# Designing a minibinder against an ASCH domain protein

The target is an ASCH domain-containing protein from the Microgenomates group, and the binder is an 87-residue minibinder. All structures and binding effects here are computed, and none is measured.

Target sequence: MNKIPVLPQKFPYNEMLLRGQRQFETRNWSWSYRGSILLYTSSTNVRSVCQGYGYDPKEYPHQMIVAKAVLTDVRVLTKKEIALAFRQLNPGISNMEVSDYIRYGIMEDRIFPADLGFFFAELTRIKPAEVDYPRGAINMFWLRGSAAKTFLK

Starting binder: SREQLKKAVKSQYLWRMEETVGFPKDGLENKLKKVEKEQKEFEKKEKKNKKEIKKKEDNPDVEYFSEGDLMEEMFDVTIEVLKELLK

The two are predicted to dock like this:
């Protein structure tokens, strides 16, 4: 069965990956899958990040698949990667606040000790494509059949 | 693998315990209680979520995937690591 997973994310995170402003995606769960993957931008915007980087959400596709890639690795982030990701997700935050987060914050509100980093190769912008994705759902899903064939190499 | 994930999670707790002023072993006990509580709440929420996903009209070209199955492994590994560290 030909199928390809679709990883949803809020705006502007996929655009930031495409522009090199982010080097990996983060989740609080691990996954054994490796291979072709589609990146989907949901209807939700992260306003602080948009403001910090100067993104106007109205200028970009939402509720659409916007990129394809090869998921090459999923692993626990290093200390340096945690600091980098935290800074990238909180534009304008000082190095002192990042250091405090490293030292204290992970144990306070997080269920798990660290984020898992999702690493991609062959990351490619594609013509935005619609998919019948349930309103209000932010889960991953698989495309199969004819829909998946459109994105297979 | 699960063993590689467990080793990585344990390593993260160990180096943070060394670098975090004021994170004593008592903090690990409180964390374990919190994680176990969150696991129970997650299990209730995930049962409801899976039921709702199953009710929705399926697009034959889309197979929904519950991230909850992946989260379940993270809960199990995290609890196991915390219990080992508290020995």
């Amino acid at each position: 069965m030909n199928k390809i997973p679709v990883l949803p994310q809020k705006f502007p995170y996929n655009e930031m990956l495409l522009r090199g402003q982010r080097q990996f995606e983060t989740r609080n769960w691990s996954w054994s899958y490796r291979g072709s993957i589609l990146l989907y931008t949901s209807s939700t915007n992260v306003r602080s990040v948009c403001q910090g980087y100067g993104y106007d959400p109205k200028e970009y596709p939402h509720q659409m698949i916007v990129a394809k890639a090869v998921l090459t690795d999923v692993r626990v982030l290093t200390k340096k990667e945690i600091a980098l990701a935290f800074r990238q997700l909180n534009p304008g935050i000082s190095n002192m606040e990042v250091s405090d987060y490293i030292r204290y914050g992970i144990m306070e509100d997080r269920i798990f000790p660290a984020d898992l980093g999702f690493f991609f190769a062959e990351l490619t912008r594609i013509k935005p494509a619609e998919v019948d994705y349930p309103r209000g759902a932010i889960n991953m899903f698989w495309l199969r059949g004819s829909a998946a064939k459109t994105f297979l190499k | 693998s699960r063993e590689q994930l467990k080793k990585a999670v344990k390593s993260q707790y160990l180096w943070r315990m060394e670098e975090t002023v004021g994170f004593p072993k008592d903090g690990l006990e409180n964390k374990l209680k919190k994680v176990e509580k969150e696991q129970k709440e997650f299990e209730k929420k995930e049962k409801k979520n899976k039921k709702e996903i199953k009710k929705k009209e399926d697009n034959p070209d889309v197979e929904y995937f519950s991230e909850g199955d992946l989260m379940e492994e993270m809960f199990d590994v995290t609890i196991e690591v915390l219990k080992e560290l508290l020995k």

The site is broad. The binder's first helix lies by target Val76, Lys79 and Ile102, and its second by Ile111. A short binder strand pairs with the target around Trp142, and the third helix covers Trp29 and Phe112.

Each mutant is compared with the reference, the best design so far. Changed residues belong to the binder, and the partners they touch belong to the target.

## Mutant 1

Q: Tyr13 rests on Met107 and Pro113, Glu63 forms salt bridges with Lys3 and Arg144, and Leu70 meets Trp29 and Trp31. What do Y13K, E63D and L70V do?

A: Predicted binding is greatly reduced, and no reliable complex emerges. Shorter side chains at 63 and 70 may fall short of their partners, but no single change can be blamed.

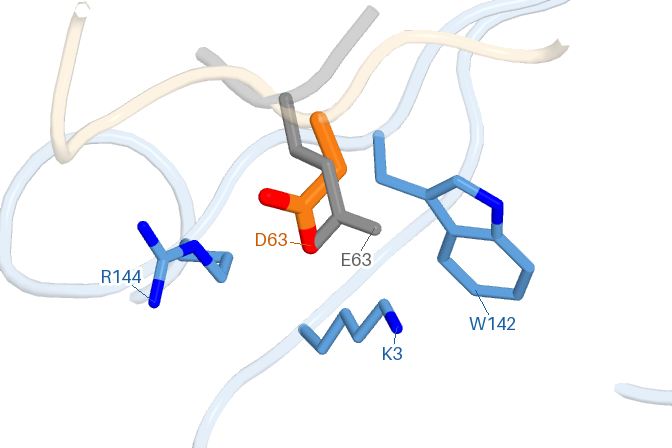
E63D by target Lys3, Trp142 and Arg144, with the old side chain gray, the new one orange and the target's residues blue. These views use one predicted model apiece and draw its polar contacts as dashes; some don't hold up in repeat predictions, and the text doesn't count them.

## Mutant 2

Q: Phe65 lies against Met140 and Trp142, and Met74 against Trp29, Phe112 and Leu116. How do F65W and M74H fare?

A: Predicted affinity decreases. Trp65 keeps the same partners, while His74 loses Phe112. Polar histidine may suit this greasy patch less well than flexible methionine.

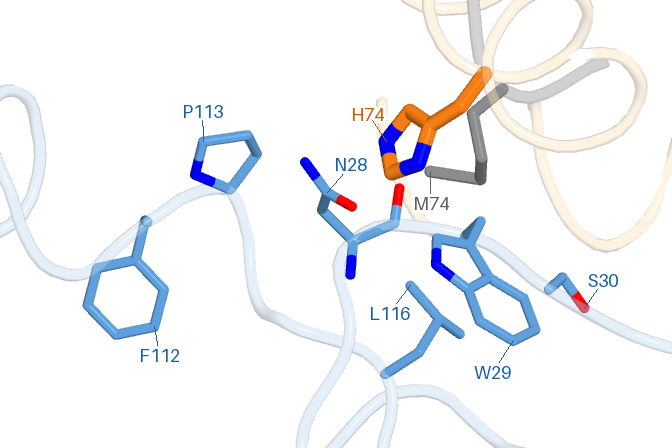
M74H by target Trp29, Phe112 and Leu116.

## Mutant 3

Q: Leu5 touches Ser30, Glu38 touches Ile111, and Phe75 covers Ile111 and Phe112. What follows from L5D, E38K and F75M?

A: Predicted binding is essentially unchanged, and the reference stays. Asp5 hydrogen-bonds to Ser30, while Lys38 and Met75 find no lasting partner. The lost contacts may be minor, or offset by the new bond.

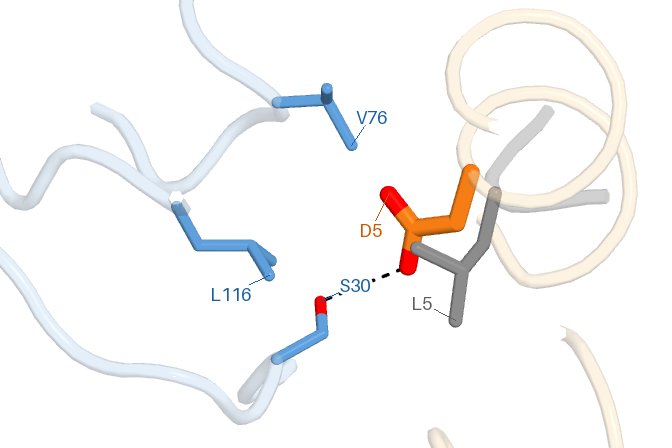
L5D by target Ser30, Val76 and Leu116.

## Mutant 4

Q: Ala8 sits against Val76, Asn49 grazes Asn139, and Met71 meets Asn28, Trp29 and Phe112. What about A8V, N49H and M71F?

A: Predicted affinity decreases sharply, leaving the binder's placement uncertain. Extra bulk at 8 or 71 may crowd an already close fit.

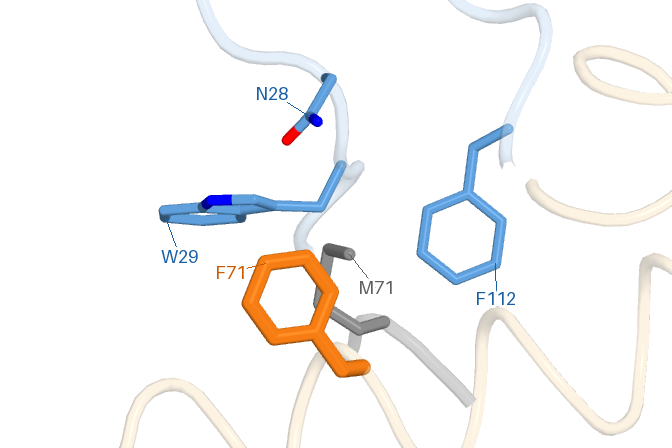
M71F by target Asn28, Trp29 and Phe112.

## Mutant 5

Q: Lys31 hydrogen-bonds to the backbone of Met107 and Arg110, Phe65 lies against Met140 and Trp142, and Thr78 touches Phe112. What do K31R, F65I and T78L do?

A: Predicted binding is improved, and this mutant becomes the reference, carrying all three changes forward. Arg31 trades the Arg110 bond for a salt bridge with Glu108. Ile65 adds Trp31 and Phe141 to its partners, and Leu78 adds Pro113. Fuller hydrophobic coverage and the charge pair could each contribute.

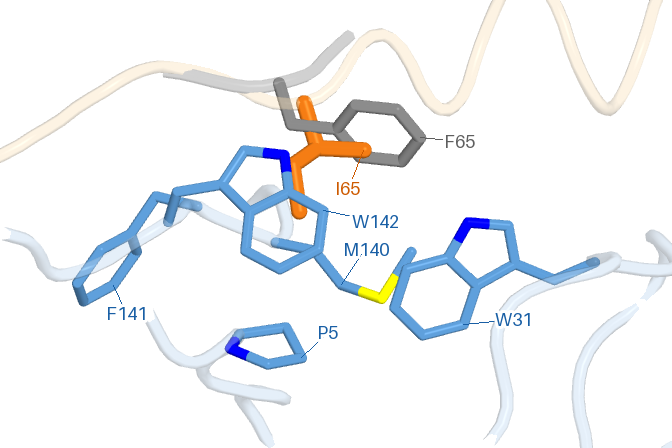
F65I by target Trp31, Met140, Phe141 and Trp142.

## Mutant 6

Q: Val62 touches Phe141, Tyr64 touches Asn139, and Leu70 meets Trp29 and Trp31. How do V62F, Y64E and L70G fare?

A: Predicted affinity decreases. Phe62 reaches further partners, including Val131 and Leu143, but Glu64 and Gly70 only brush the target. Glycine strips away tryptophan contact and tends to loosen helices, which may outweigh the gain.

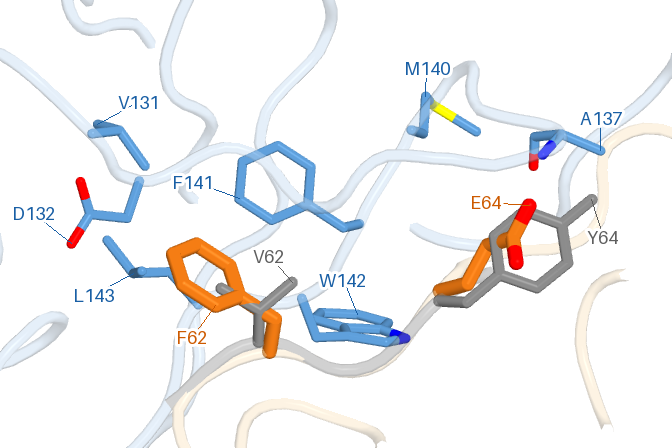
V62F and Y64E by target Val131, Met140, Phe141 and Leu143.

## Mutant 7

Q: Glu67 contacts Trp29, Asn139 and Met140, hydrogen-bonding to the Met140 backbone, while Leu78 covers Phe112 and Pro113. What follows from E67F and L78R?

A: Predicted binding is reduced. Phe67 keeps only Trp29, and Arg78 leaves its hydrophobic partners for Asn28 and a salt bridge with Asp115. The new polar contacts apparently cannot repay the losses.

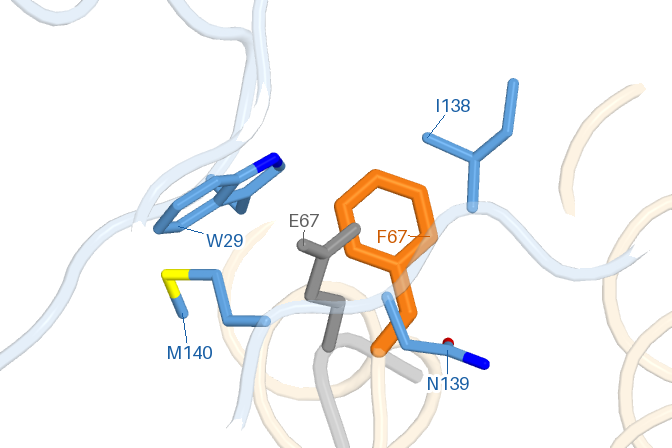
E67F by target Trp29, Asn139 and Met140.

## Mutant 8

Q: Leu5 touches Ser30, Val35 touches Ile111, and Glu67 bonds to the Met140 backbone. What about L5G, V35L and E67K?

A: The result is a large decrease in predicted affinity. Gly5 loses contact, Leu35 keeps Ile111, and Lys67 retains only Trp29. Like phenylalanine, lysine cannot accept a side-chain hydrogen bond, which may explain part of the drop.

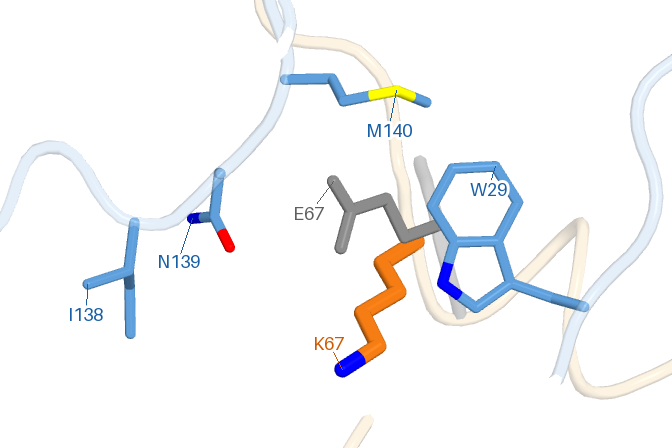
E67K by target Trp29, Asn139 and Met140.

## Mutant 9

Q: Tyr13 rests on Pro113, Glu19 forms a salt bridge with Lys79, and Leu78 covers Phe112 and Pro113. What do Y13P, E19L and L78M do?

A: Predicted binding is much reduced, with no dependable binding arrangement. Proline probably disrupts the first helix, and leucine cannot pair with lysine's charge.

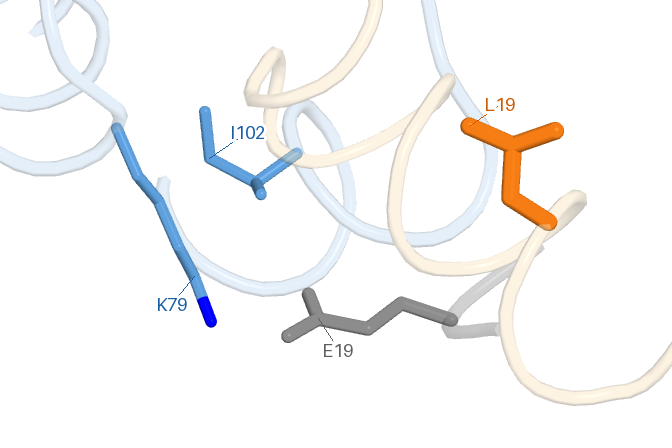
E19L by target Lys79 and Ile102, overlaid on the earlier design's pose.

## Mutant 10

Q: Glu19 pairs with Lys79, Ile65 contacts Trp31 and Met140 through Trp142, and Leu70 meets Trp29 and Trp31. How do E19D, I65F and L70G fare?

A: Predicted affinity decreases. Asp19 keeps the salt bridge but lies less snugly against Lys79, and Phe65 keeps all of isoleucine's partners. Gly70 again gives up close tryptophan contact, making it the likeliest cause.

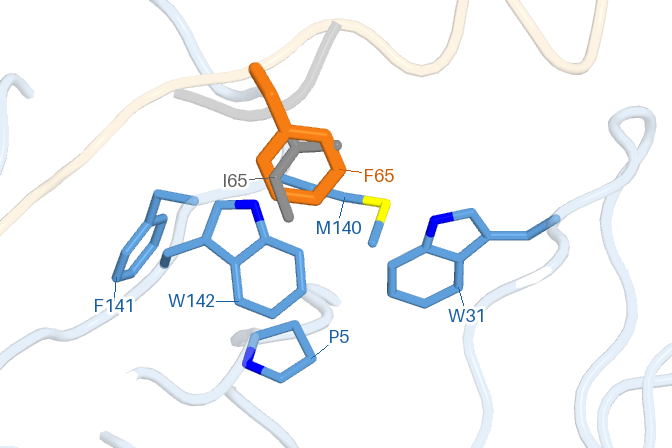
I65F by target Trp31, Met140, Phe141 and Trp142.

## Mutant 11

Q: Asn49 grazes Asn139, Lys56 skims Pro134 and Arg135, and Tyr64 touches Asn139. What follows from N49Y, K56E and Y64V?

A: Predicted binding is about the same, so the reference stays. Tyr49 hydrogen-bonds to Asn139, Glu56 forms a salt bridge with Arg135, and Val64 shifts to Tyr133. These contacts look favorable, and do not explain the lack of gain.

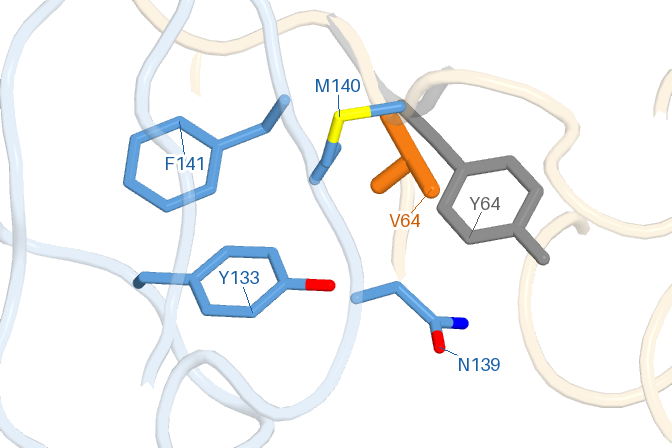
Y64V by target Tyr133, Asn139 and Phe141.

## Mutant 12

Q: Gln12 hydrogen-bonds to the backbone of Leu77 and Ala114, Pro24 has no regular partner, and Lys34 grazes Glu108. What about Q12F, P24N and K34Y?

A: Predicted binding is reduced. Phe12 lies against Pro113 and Ala114 without the hydrogen bonds, while Asn24 and Tyr34 make little or no contact. The target backbone here probably needs a polar partner.

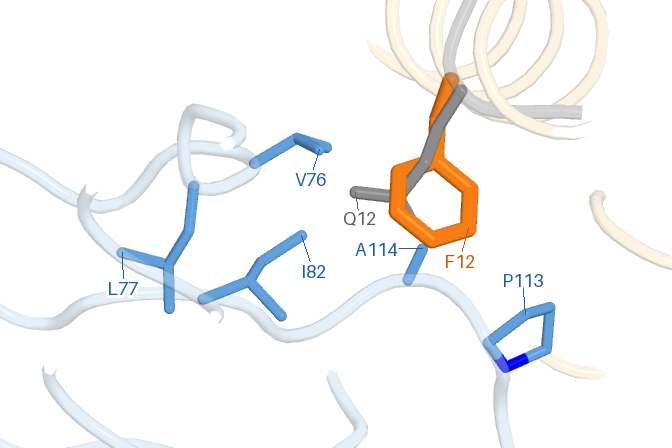
Q12F by target Leu77, Pro113 and Ala114.

## Mutant 13

Q: Val21 brushes Arg103, and Val62 touches Phe141. What do V21G and V62P do?

A: Predicted affinity decreases steeply, and the complex is poorly defined. Proline lacks a backbone NH and may distort the pairing strand, though glycine could also loosen its loop.

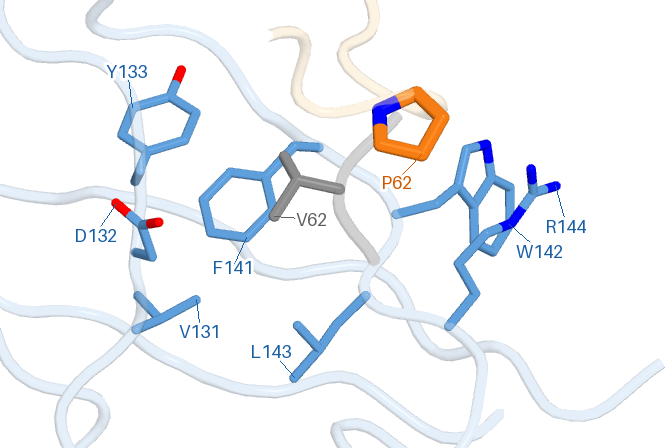
V62P by target Phe141, Trp142 and Leu143, overlaid on the earlier design's pose.

## Mutant 14

Q: Arg16 hydrogen-bonds to the Pro113 backbone, and Tyr64 touches Asn139. How do R16K and Y64E fare?

A: Predicted affinity increases, and both changes pass into the new reference. Lys16 lies along Ile102 and forms a salt bridge with Asp115, while Glu64 hydrogen-bonds to Asn139. The binder's Gln12 also switches a backbone bond from Ala114 to Asp115. Better polar pairing may explain the gain, and Y64E's presence here suggests it was not the main problem in mutant 6.

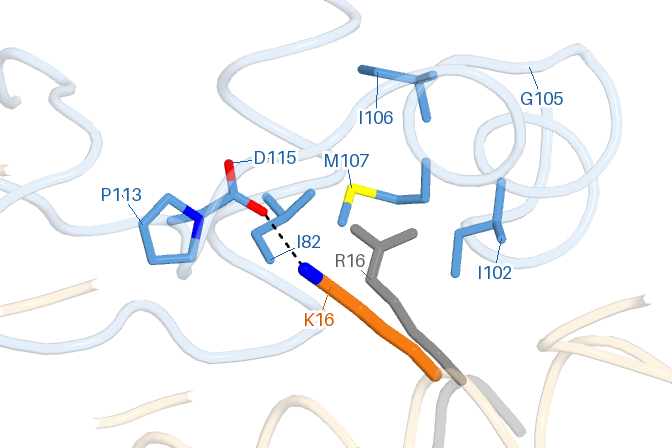
R16K by target Ile102, Pro113 and Asp115.

## Mutant 15

Q: Asp61 makes a backbone hydrogen bond with Arg144, Glu67 bonds to the Met140 backbone, and Leu70 meets Trp29 and Trp31. What follows from D61E, E67P and L70G?

A: Predicted binding is strongly reduced. Glu61 gains hydrogen bonds to Ser146, but Pro67 loses Met140, and Gly70 exchanges the tryptophans for a backbone bond to Ser30. Those losses probably dominate, perhaps along with a weakened third helix.

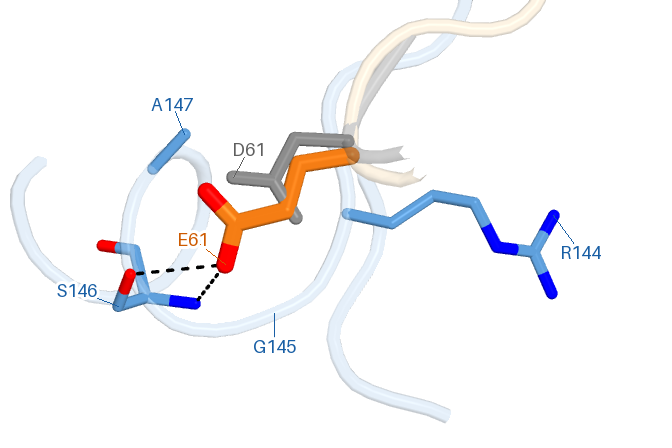
D61E by target Arg144, Ser146 and Ala147.

## Mutant 16

Q: Ala8 sits against Val76, and Thr20 against Ile102. What about A8G and T20A?

A: Predicted affinity decreases greatly, and the binder has no trustworthy position. Both changes trim contacting side chains, and glycine may destabilize the first helix.

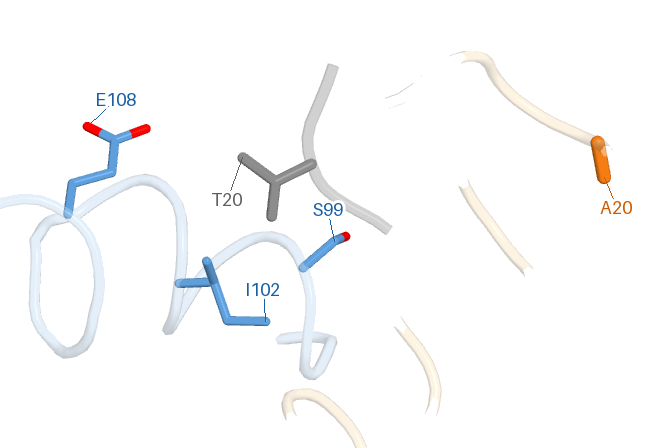
T20A by target Ser99 and Ile102, overlaid on the earlier design's pose.

## What the target wants

The best design is mutant 14, carrying R16K, K31R, Y64E, F65I and T78L. Its modelled interface is confident, and its predicted binding is greatly improved over the start.

Final binder: SREQLKKAVKSQYLWKMEETVGFPKDGLENRLKKVEKEQKEFEKKEKKNKKEIKKKEDNPDVEEISEGDLMEEMFDVLIEVLKELLK

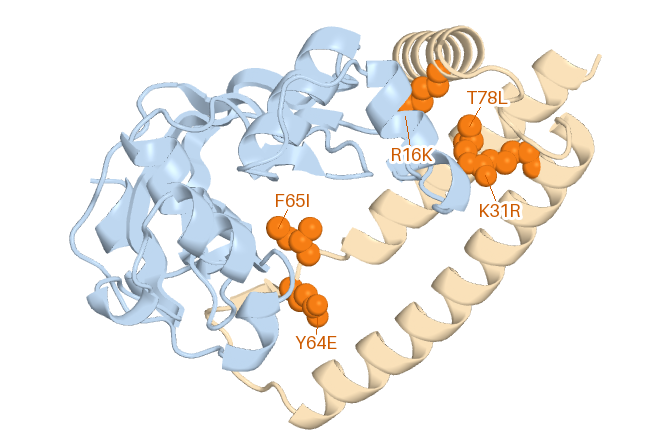
The final complex, with the target pale blue, the binder pale orange and the changed side chains as orange spheres.

Every mutant combines changes, so preferences at single positions are inferences. In the binder's first helix, the predictions favor small Ala8 against target Val76, hydrogen-bonding Gln12 by the Leu77 backbone, Lys16 opposite Asp115 and acidic Glu19 opposite Lys79. In the second, Arg31 bonds to the target's Arg110 backbone, its earlier salt bridge now gone.

They also favor an intact pairing from binder positions 61 to 65 along target Met140 to Arg144, with Glu63 by Arg144, Glu64 by Asn139 and hydrophobic Ile65 by Trp31. Binder Glu67 should keep its bond to the Met140 backbone, while hydrophobic Leu70, Met71, Met74 and Leu78 cover the target's Trp29, Trp31, Phe112 and Pro113.

The predictions disfavor proline or glycine in the contacting helices, proline in the strand, shrinking binder Leu70, and giving up the backbone-directed hydrogen bonds of Gln12 and Glu67. New contacts elsewhere do not make up for these losses in the mutants tried.